Nanobody substitutions against a DUF559 domain-containing protein

The target was a DUF559 domain-containing protein from Devosiaceae.

Target sequence: MRHEPTEAERKLWLILRNRRFANYKFRRQVPIGPYIADFVCYSAKLIVEADGSQHALDDIDKTRDAELIRRGFRLLRLWNNDILARSENVADAIWAALQGEAS

Starting nanobody, numbered sequentially: DVQLVESGGGLVQPGGSLRLSCAASGDIFRIDYEGWYRQAPGKQRELVATIKDDGSTKYADSVKGRFTISRDNAKNTVYLQMNSLRPEDTAVYYCNAIIEERGYGLRAYWGQGTLVTVSS

Co-folded model of the target and the binder:
């Protein structure tokens, strides 16, 4: 079941649909193993997620991230405040992450 | 967490040179991407130069041959050497990095910006 998107998640989706990302297909609420990823670009193997935490990840979050990375995804986390207040920075960060490759 | 601190901006005459620095500090496992952006008053921000983890670089057409991006991995510092400066290069310059932190995926960081003014 898809969860109700937060304000930051809605804004992030609008950013991802911008014409500058036309060559990248992002999907929302994507099942990957036992987890649901916010936004996924399969061609770049990039997961992009909104993050409301301003602190270090807890153990549950680290386990999830490790599993997603083990499956070959790169995981870019963007703080909600940046998404809502600094959308140009967020768009540039997503573009930058899309240029990278899985190591 | 990670911080980016820019330095090296200032006032310079046309034809002059400046070197900008962007030092990254904190719990850094790997730097995936670094870039310099600039924004002139009333204008949209533009990408100036990038350097990737593998060392490859790219430049905006407007700065090719005049600007050089480089990295000192021992200091976690990226530089933008700006030569043959023109009044059109006047802007606030921002560094950006995509950084892998220990125990996390990737996060994006931005410096505070450093002003470069090219005028006689």
């Amino acid at each position: 079941m898809r969860h109700e998107p937060t304000e930051a998640e809605r804004k992030l989706w609008l950013i991802l649909r911008n014409r500058r990302f036309a060559n990248y297909k992002f999907r929302r609420q994507v099942p990957i193993g036992p987890y649901i990823a916010d936004f996924v670009c399969y061609s770049a193997k990039l997961i992009v997620e909104a993050d409301g935490s301003q602190h270090a990840l807890d153990d549950i979050d680290k386990t999830r991230d490790a599993e997603l990375i083990r499956r070959g995804f790169r995981l870019l986390r963007l703080w909600n405040n940046d998404i809502l207040a600094r959308s140009e920075n967020v768009a540039d960060a997503i573009w930058a992450a899309l240029q990278g490759e899985a190591s | 967490d990670v911080q980016l601190v820019e330095s090296g901006g200032g006032l310079v005459q046309p034809g002059g040179s400046l070197r900008l620095s962007c030092a990254a500090s904190g719990d850094i496992f790997r730097i995936d991407y670094e870039g310099w952006y600039r924004q002139a008053p009333g204008k949209q921000r533009e990408l100036v130069a990038t350097i990737k983890d593998d060392g490859s670089t790219k430049y905006a057409d407007s700065v090719k041959g005049r600007f050089t991006i480089s990295r000192d991995n021992a200091k976690n510092t990226v530089y933008l050497q700006m030569n043959s400066l023109r009044p059109e290069d006047t802007a606030v310059y921002y560094c950006n990095a995509i950084i892998e932190e220990r125990g996390y995926g990737l996060r994006a960081y931005w410096g505070q910006g450093t002003l470069v003014t090219v005028s006689s």

All structures and binding effects described here were computed, not measured.

Trial 1. Binder glycine 105, in CDR3, was changed to leucine. The glycine had only grazed target Ile69 and Leu75. Set against the starting sequence, the variant came out ahead in predicted affinity and became the parent sequence. Leu105 rested against target Leu75 and Arg77, and neighbouring binder Tyr104 gained a hydrogen bond to target Asp65. The added side chain probably covered nonpolar surface that glycine had left exposed.

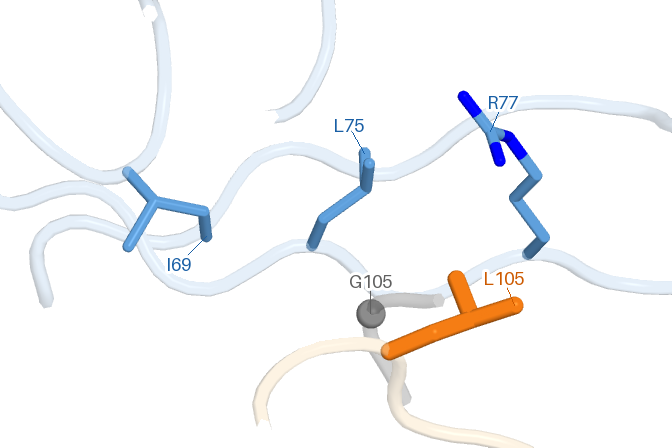
Glycine 105 (gray) to leucine (orange), with target Ile69, Leu75 and Arg77 in blue. Each close-up shows one of several predicted models, with close polar atoms joined by dashes; the discussion ignores those that don't recur across predictions.

Trial 2. The substitutions were tyrosine 104 to histidine and leucine 106 to arginine. Tyr104 had touched target Asp65 and Ile69, while Leu106 had lain against target Leu75 and Leu76 and formed backbone hydrogen bonds with Leu75 and Arg77. Introduced together, they severely compromised predicted affinity. No reliable complex emerged. A charge among the target's leucines may have been costly, but neither substitution was tested alone.

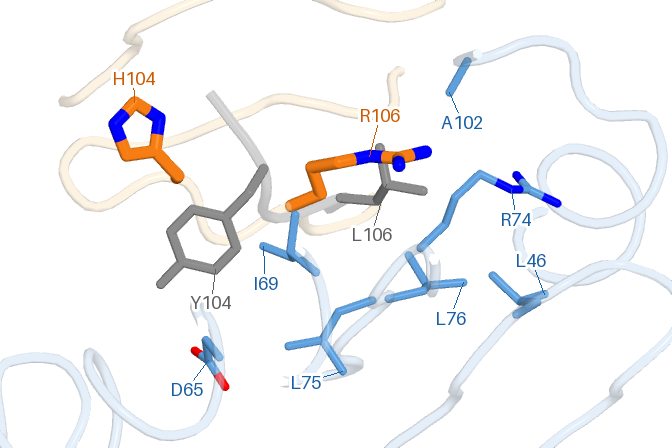
Leucine 106 to arginine and tyrosine 104 to histidine, near target Asp65, Ile69, Leu75 and Leu76.

Trial 3. This trial combined tyrosine 33 to valine, tyrosine 104 to threonine and arginine 107 to histidine. Tyr33 had touched target Ala96, and Tyr104 target Asp65 and Ile69. Arg107 had formed a salt bridge with target Asp51 and leaned on Arg77 and Trp79. The variant was predicted to bind far worse and could not be placed with confidence. Loss of the salt bridge was one plausible cause, since histidine is shorter and mostly uncharged.

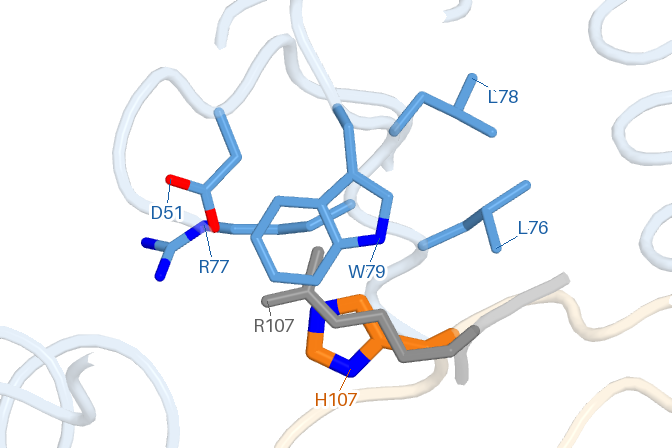
Arginine 107 to histidine, near target Asp51, Arg77 and Trp79.

Trial 4. Tyrosine 104 to asparagine, leucine 105 to threonine and leucine 106 to serine altered a stretch that had covered target Asp65, Ile69 and Leu75 through Arg77. The predicted consequence for complex formation was a large loss. No dependable pose was found, perhaps because small polar side chains could not replace the leucines' hydrophobic contact.

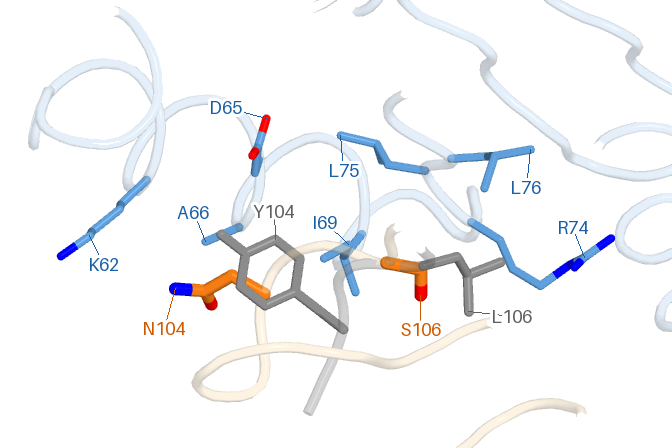
Leucine 106 to serine and tyrosine 104 to asparagine, near target Asp65, Ile69, Leu75 and Leu76.

Trial 5. The substitutions were leucine 105 to lysine, leucine 106 to phenylalanine and arginine 107 to histidine. The old residues had lined the target strand from Leu75 to Trp79 and reached Asp51. Introducing all three sharply decreased predicted affinity and left the binding mode uncertain. Repulsion between the lysine and target Arg77, crowding by the phenylalanine or a missing salt bridge could each have contributed.

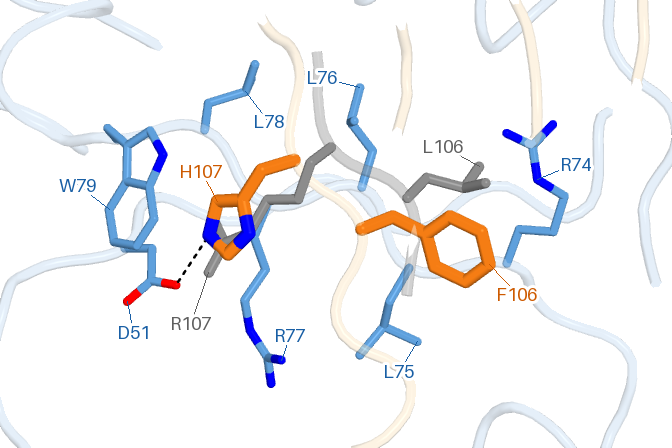
Arginine 107 to histidine and leucine 106 to phenylalanine, near target Asp51, Leu76, Arg77 and Trp79.

Trial 6. Arginine 102 to methionine accompanied leucine 106 to threonine and arginine 107 to leucine. Arg102 had made no stable contact, whereas the other two had held the target strand around Arg77, with Arg107 also bridging to target Asp51. Predicted affinity came out far behind that of the parent sequence, with no trustworthy pose. The changes at 106 and 107 were the likelier causes, given the contacts at stake.

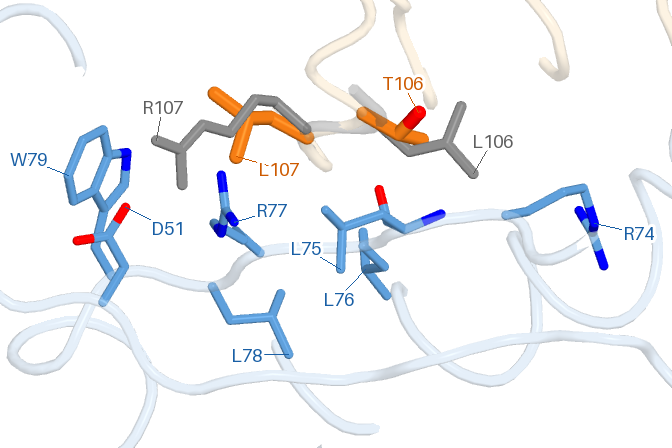
Arginine 107 to leucine and leucine 106 to threonine, laid onto the parent's pose beside target Asp51, Leu76, Arg77 and Trp79.

Trial 7. Tyrosine 33 to phenylalanine was paired with tyrosine 104 to glycine. Tyr33 had touched target Ala96, and Tyr104 had hydrogen-bonded to target Asp65 and touched Ile69. Introduced into the binder, the pair improved predicted affinity and was carried forward. Phe33 reached Trp95, Ala96 and Gln99 on the target helix, while Gly104 merely brushed target Ile69. Losing the hydroxyl may have let the ring at 33 settle better, although glycine could also have eased the loop. The Tyr104 contacts were evidently dispensable here.

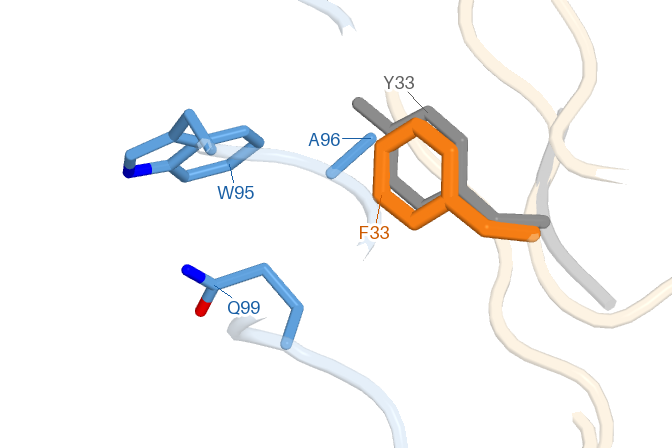
Tyrosine 33 to phenylalanine, near target Trp95, Ala96 and Gln99.

Trial 8. The substitutions were asparagine 96 to glycine and leucine 106 to isoleucine. Binder Asn96 had grazed target Ala96, and Leu106 had touched target Leu75 and Leu76. The variant was expected to bind worse. Gly96 made no lasting contact. Ile106 kept the backbone pairing but lost packing against target Leu75, and binder Arg107 lost its hydrogen bond to the backbone of target Arg77. Isoleucine, which branches nearer the backbone, may have fitted the strand less well.

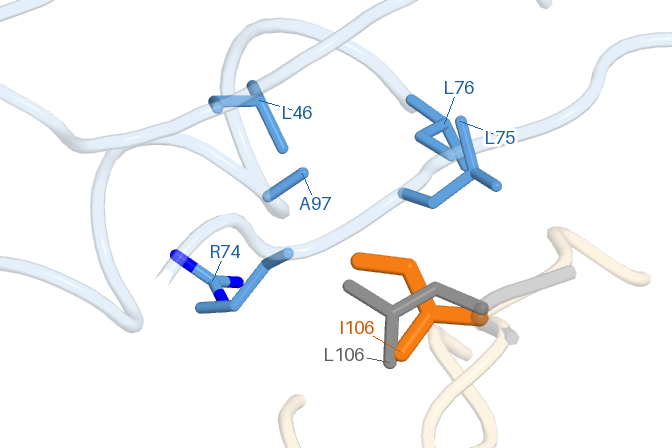
Leucine 106 to isoleucine, near target Leu75 and Leu76.

Trial 9. This trial combined aspartate 32 to asparagine, aspartate 53 to serine and isoleucine 98 to valine. Asp32 had skimmed target Arg74 and Gly100, Asp53 had lacked a regular partner, and Ile98 had sat on target Ala93 and Ala96. The computed effect on binding was a loss. Asn32 and Ser53 gained only faint contact with target Glu101. Val98 kept target Ala96 but lost Ala93, which suggested looser packing on the helix.

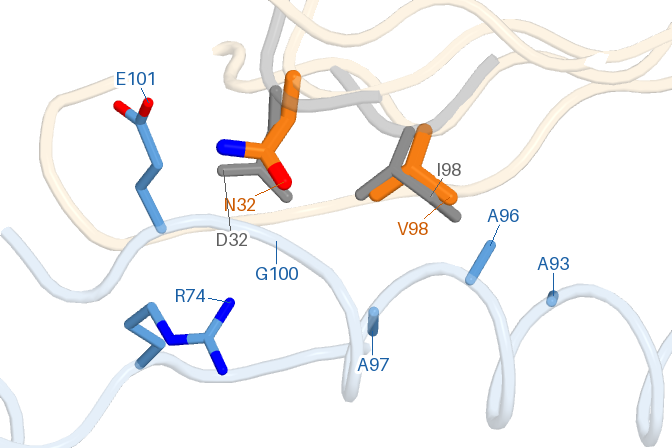
Isoleucine 98 to valine and aspartate 32 to asparagine, near target Arg74, Ala93, Ala96 and Glu101.

Trial 10. The substitutions were aspartate 32 to tyrosine, phenylalanine 33 to tyrosine and leucine 105 to isoleucine. Asp32 had lightly touched target Arg74 and Gly100, Phe33 had covered target Trp95, Ala96 and Gln99, and Leu105 had met target Leu75 and Arg77. Introducing them greatly decreased predicted affinity. Tyr32 added hydrogen bonds to target Arg74 and the Gly100 and Glu101 backbone, Ile105 added contact with target Asp65, and Tyr33 retained only target Ala96. Binder Arg107 lost its bond to the target backbone. These mixed changes did not explain so large a drop.

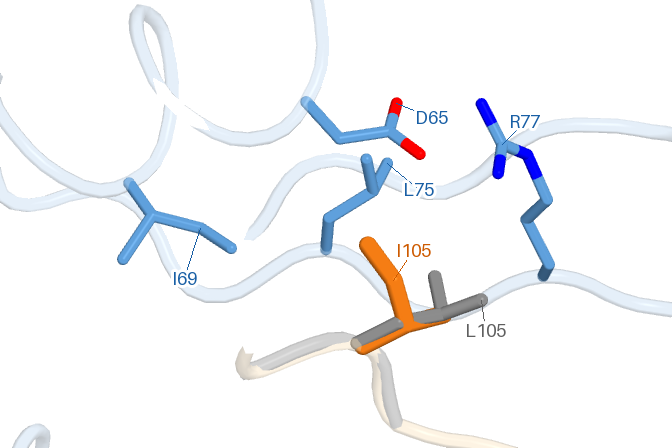
Leucine 105 to isoleucine, near target Asp65, Ile69, Leu75 and Arg77.

Trial 11. Aspartate 32 to leucine was paired with leucine 106 to isoleucine. Asp32 had lain loosely by target Arg74 and Gly100, and Leu106 against target Leu75 and Leu76. Compared with the parent sequence, the variant fell far behind in modelled affinity. The binder shifted: Leu32 settled on target Ala96 and Ala97, while Phe33 left its former partners for target Asp92. Ile106 again lost packing against target Leu75. The new leucine may have competed with Phe33 for the helix.

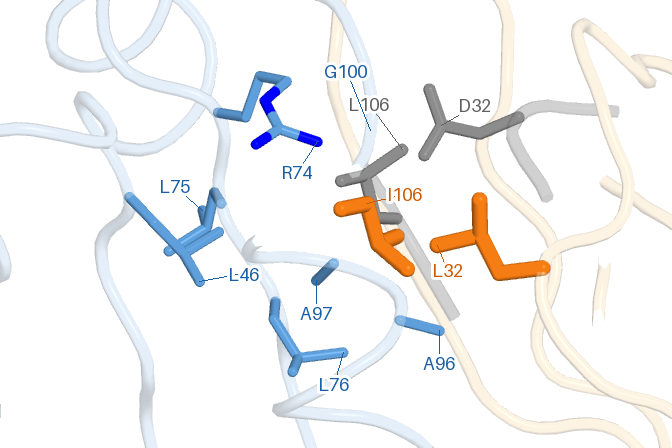
Leucine 106 to isoleucine and aspartate 32 to leucine, near target Leu75, Leu76, Ala96 and Ala97.

Trial 12. Isoleucine 98 to valine was tested alone. Ile98 had spanned target Ala93 and Ala96. Introduced into this parent sequence, the substitution compromised predicted affinity. Val98 touched only target Ala96, so in this setting the missing methyl group probably left a gap over Ala93.

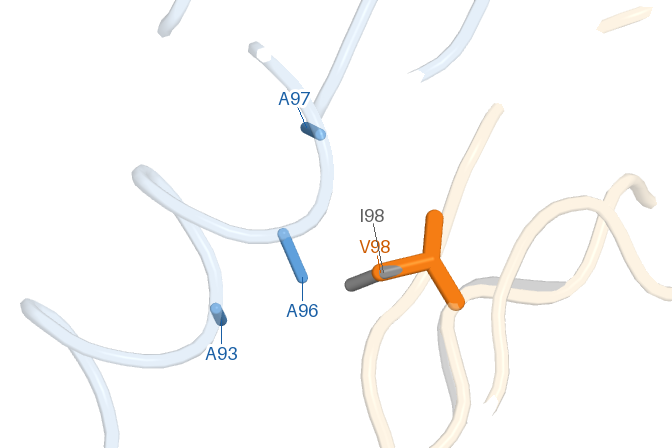
Isoleucine 98 to valine, near target Ala93, Ala96 and Ala97.

Trial 13. The substitutions were aspartate 54 to arginine and arginine 107 to tryptophan. Asp54 had sat near the like charge of target Glu101, and Arg107 had bonded to target Asp51 and the Arg77 backbone. The variant was predicted to bind less well. Arg54 scarcely reached target Glu101, and Trp107 lay on target Arg77 and Trp79 without either polar bond. Packing and relief of repulsion apparently did not make up for those bonds.

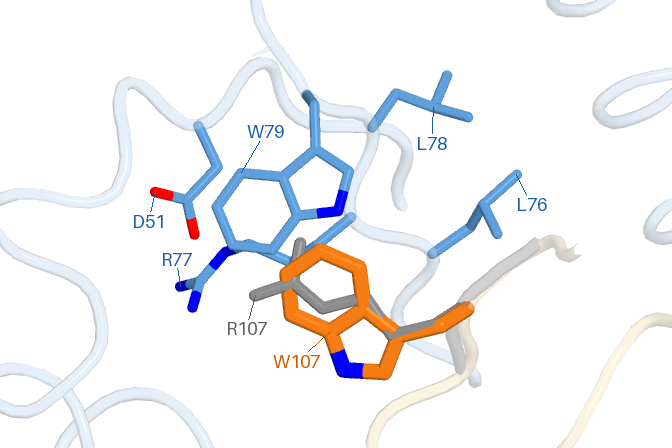
Arginine 107 to tryptophan, near target Asp51, Arg77 and Trp79.

Trial 14. Leucine 105 to phenylalanine accompanied alanine 108 to glycine. Leu105 had rested on target Leu75 and Arg77, and Ala108 had brushed target Leu76, Leu78 and Ala93. The modelled consequence for complex formation was a heavy loss, and no convincing pose remained. The ring may have been too bulky, or glycine may have loosened the strand-pairing segment.

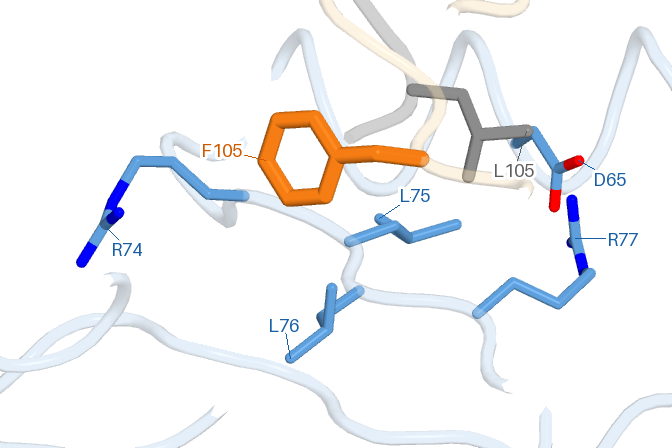
Leucine 105 to phenylalanine, near target Asp65, Leu75 and Arg77.

Trial 15. This trial combined aspartate 32 to asparagine, phenylalanine 33 to valine and isoleucine 98 to valine. Asp32 had grazed target Arg74 and Gly100, while Phe33 and Ile98 had together covered target Ala93, Trp95, Ala96 and Gln99. Introducing the three increased predicted affinity, and the variant became the parent sequence. Asn32 stayed peripheral, Val33 touched target Ala96, and Val98 touched target Ala96 and Ala97. Binder Asn96 gained a hydrogen bond to the backbone of target Asn89, and both it and binder Arg45 gained packing against target Asp92. Because Val98 had been unfavorable alone, and in trial 9 alongside Asn32, its effect seemed to depend on context. Shrinking 33 and 98 together may have seated the helix closer.

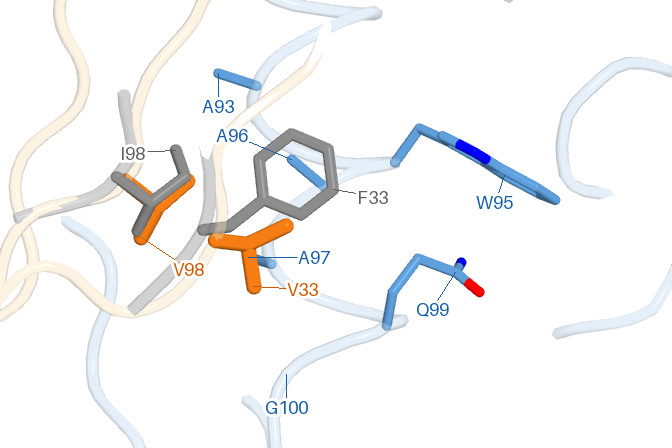
Isoleucine 98 to valine and phenylalanine 33 to valine, near target Ala93, Trp95, Ala96 and Ala97.

Trial 16. The substitutions were asparagine 96 to tyrosine, leucine 105 to arginine and arginine 107 to lysine. Asn96 had engaged target Asn89, Asp92 and Ala93, Leu105 target Leu75 and Arg77, and Arg107 target Asp51, Arg77 and Trp79. Predicted affinity came out far behind that of the parent sequence. Lys107 kept the salt bridge but not the bond to the target backbone. Arg105 bridged to target Asp65 but sat near the positive Arg77. Tyr96 met target Ala96 while binder Val98 lost its helix contacts, suggesting that the ring wedged the surfaces apart.

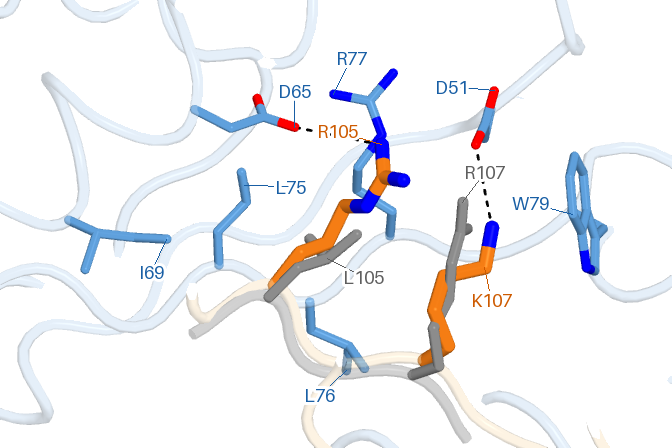
Arginine 107 to lysine and leucine 105 to arginine, near target Asp51, Asp65, Arg77 and Trp79.

Trial 17. Arginine 107 to lysine was tested alone. Arg107 had bonded to target Asp51 and the Arg77 backbone and leaned on Trp79. Introduced into the binder, lysine lowered predicted affinity. It lost both bonds and only skimmed target Leu76, Arg77 and Trp79, and binder Asn96 lost its bond to target Asn89. Positive charge alone seemed insufficient without arginine's reach and flat, hydrogen-bonding guanidinium group.

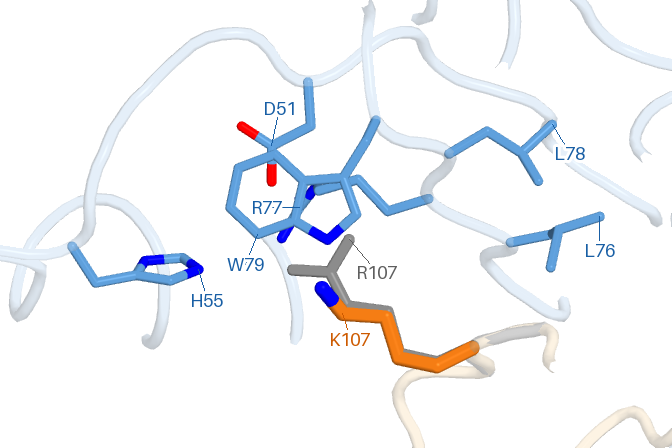
Arginine 107 to lysine, near target Asp51, Arg77 and Trp79.

The best design came from trial 15. It carried Asn32, Val33, Val98, Gly104 and Leu105, and was predicted to bind far better than the starting nanobody.

Final sequence: DVQLVESGGGLVQPGGSLRLSCAASGDIFRINVEGWYRQAPGKQRELVATIKDDGSTKYADSVKGRFTISRDNAKNTVYLQMNSLRPEDTAVYYCNAVIEERGGLLRAYWGQGTLVTVSS

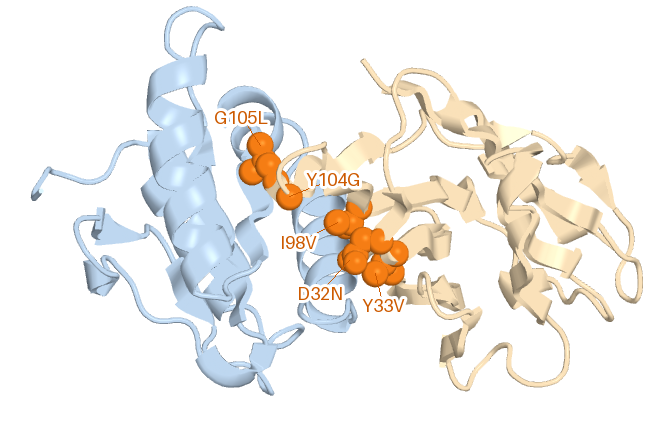
The final complex, with the target pale blue, the binder pale orange and side chains that differ from the start as orange spheres.

The predictions favored a binder that held both the target strand from Leu75 to Trp79 and the helix from Glu88 to Gln99. Along the strand, they favored leucine at binder position 105 for nonpolar contact, leucine at 106 for packing alongside the backbone pairing, and arginine at 107 to reach target Asp51. Position 104 did not need a side chain.

Against the helix, they favored compact hydrophobic residues at binder positions 33 and 98, taken together, and a hydrogen-bonding asparagine at 96. Framework Tyr37, Arg45, Leu47 and Trp110, which were never varied, supplied further contacts around target Asn89, Asp92 and Trp95. The predictions disfavored every variant that replaced binder Leu105, Leu106 or Arg107, even conservatively, and those with bulky residues at 32 or 96, although among these only lysine at 107 was tested alone.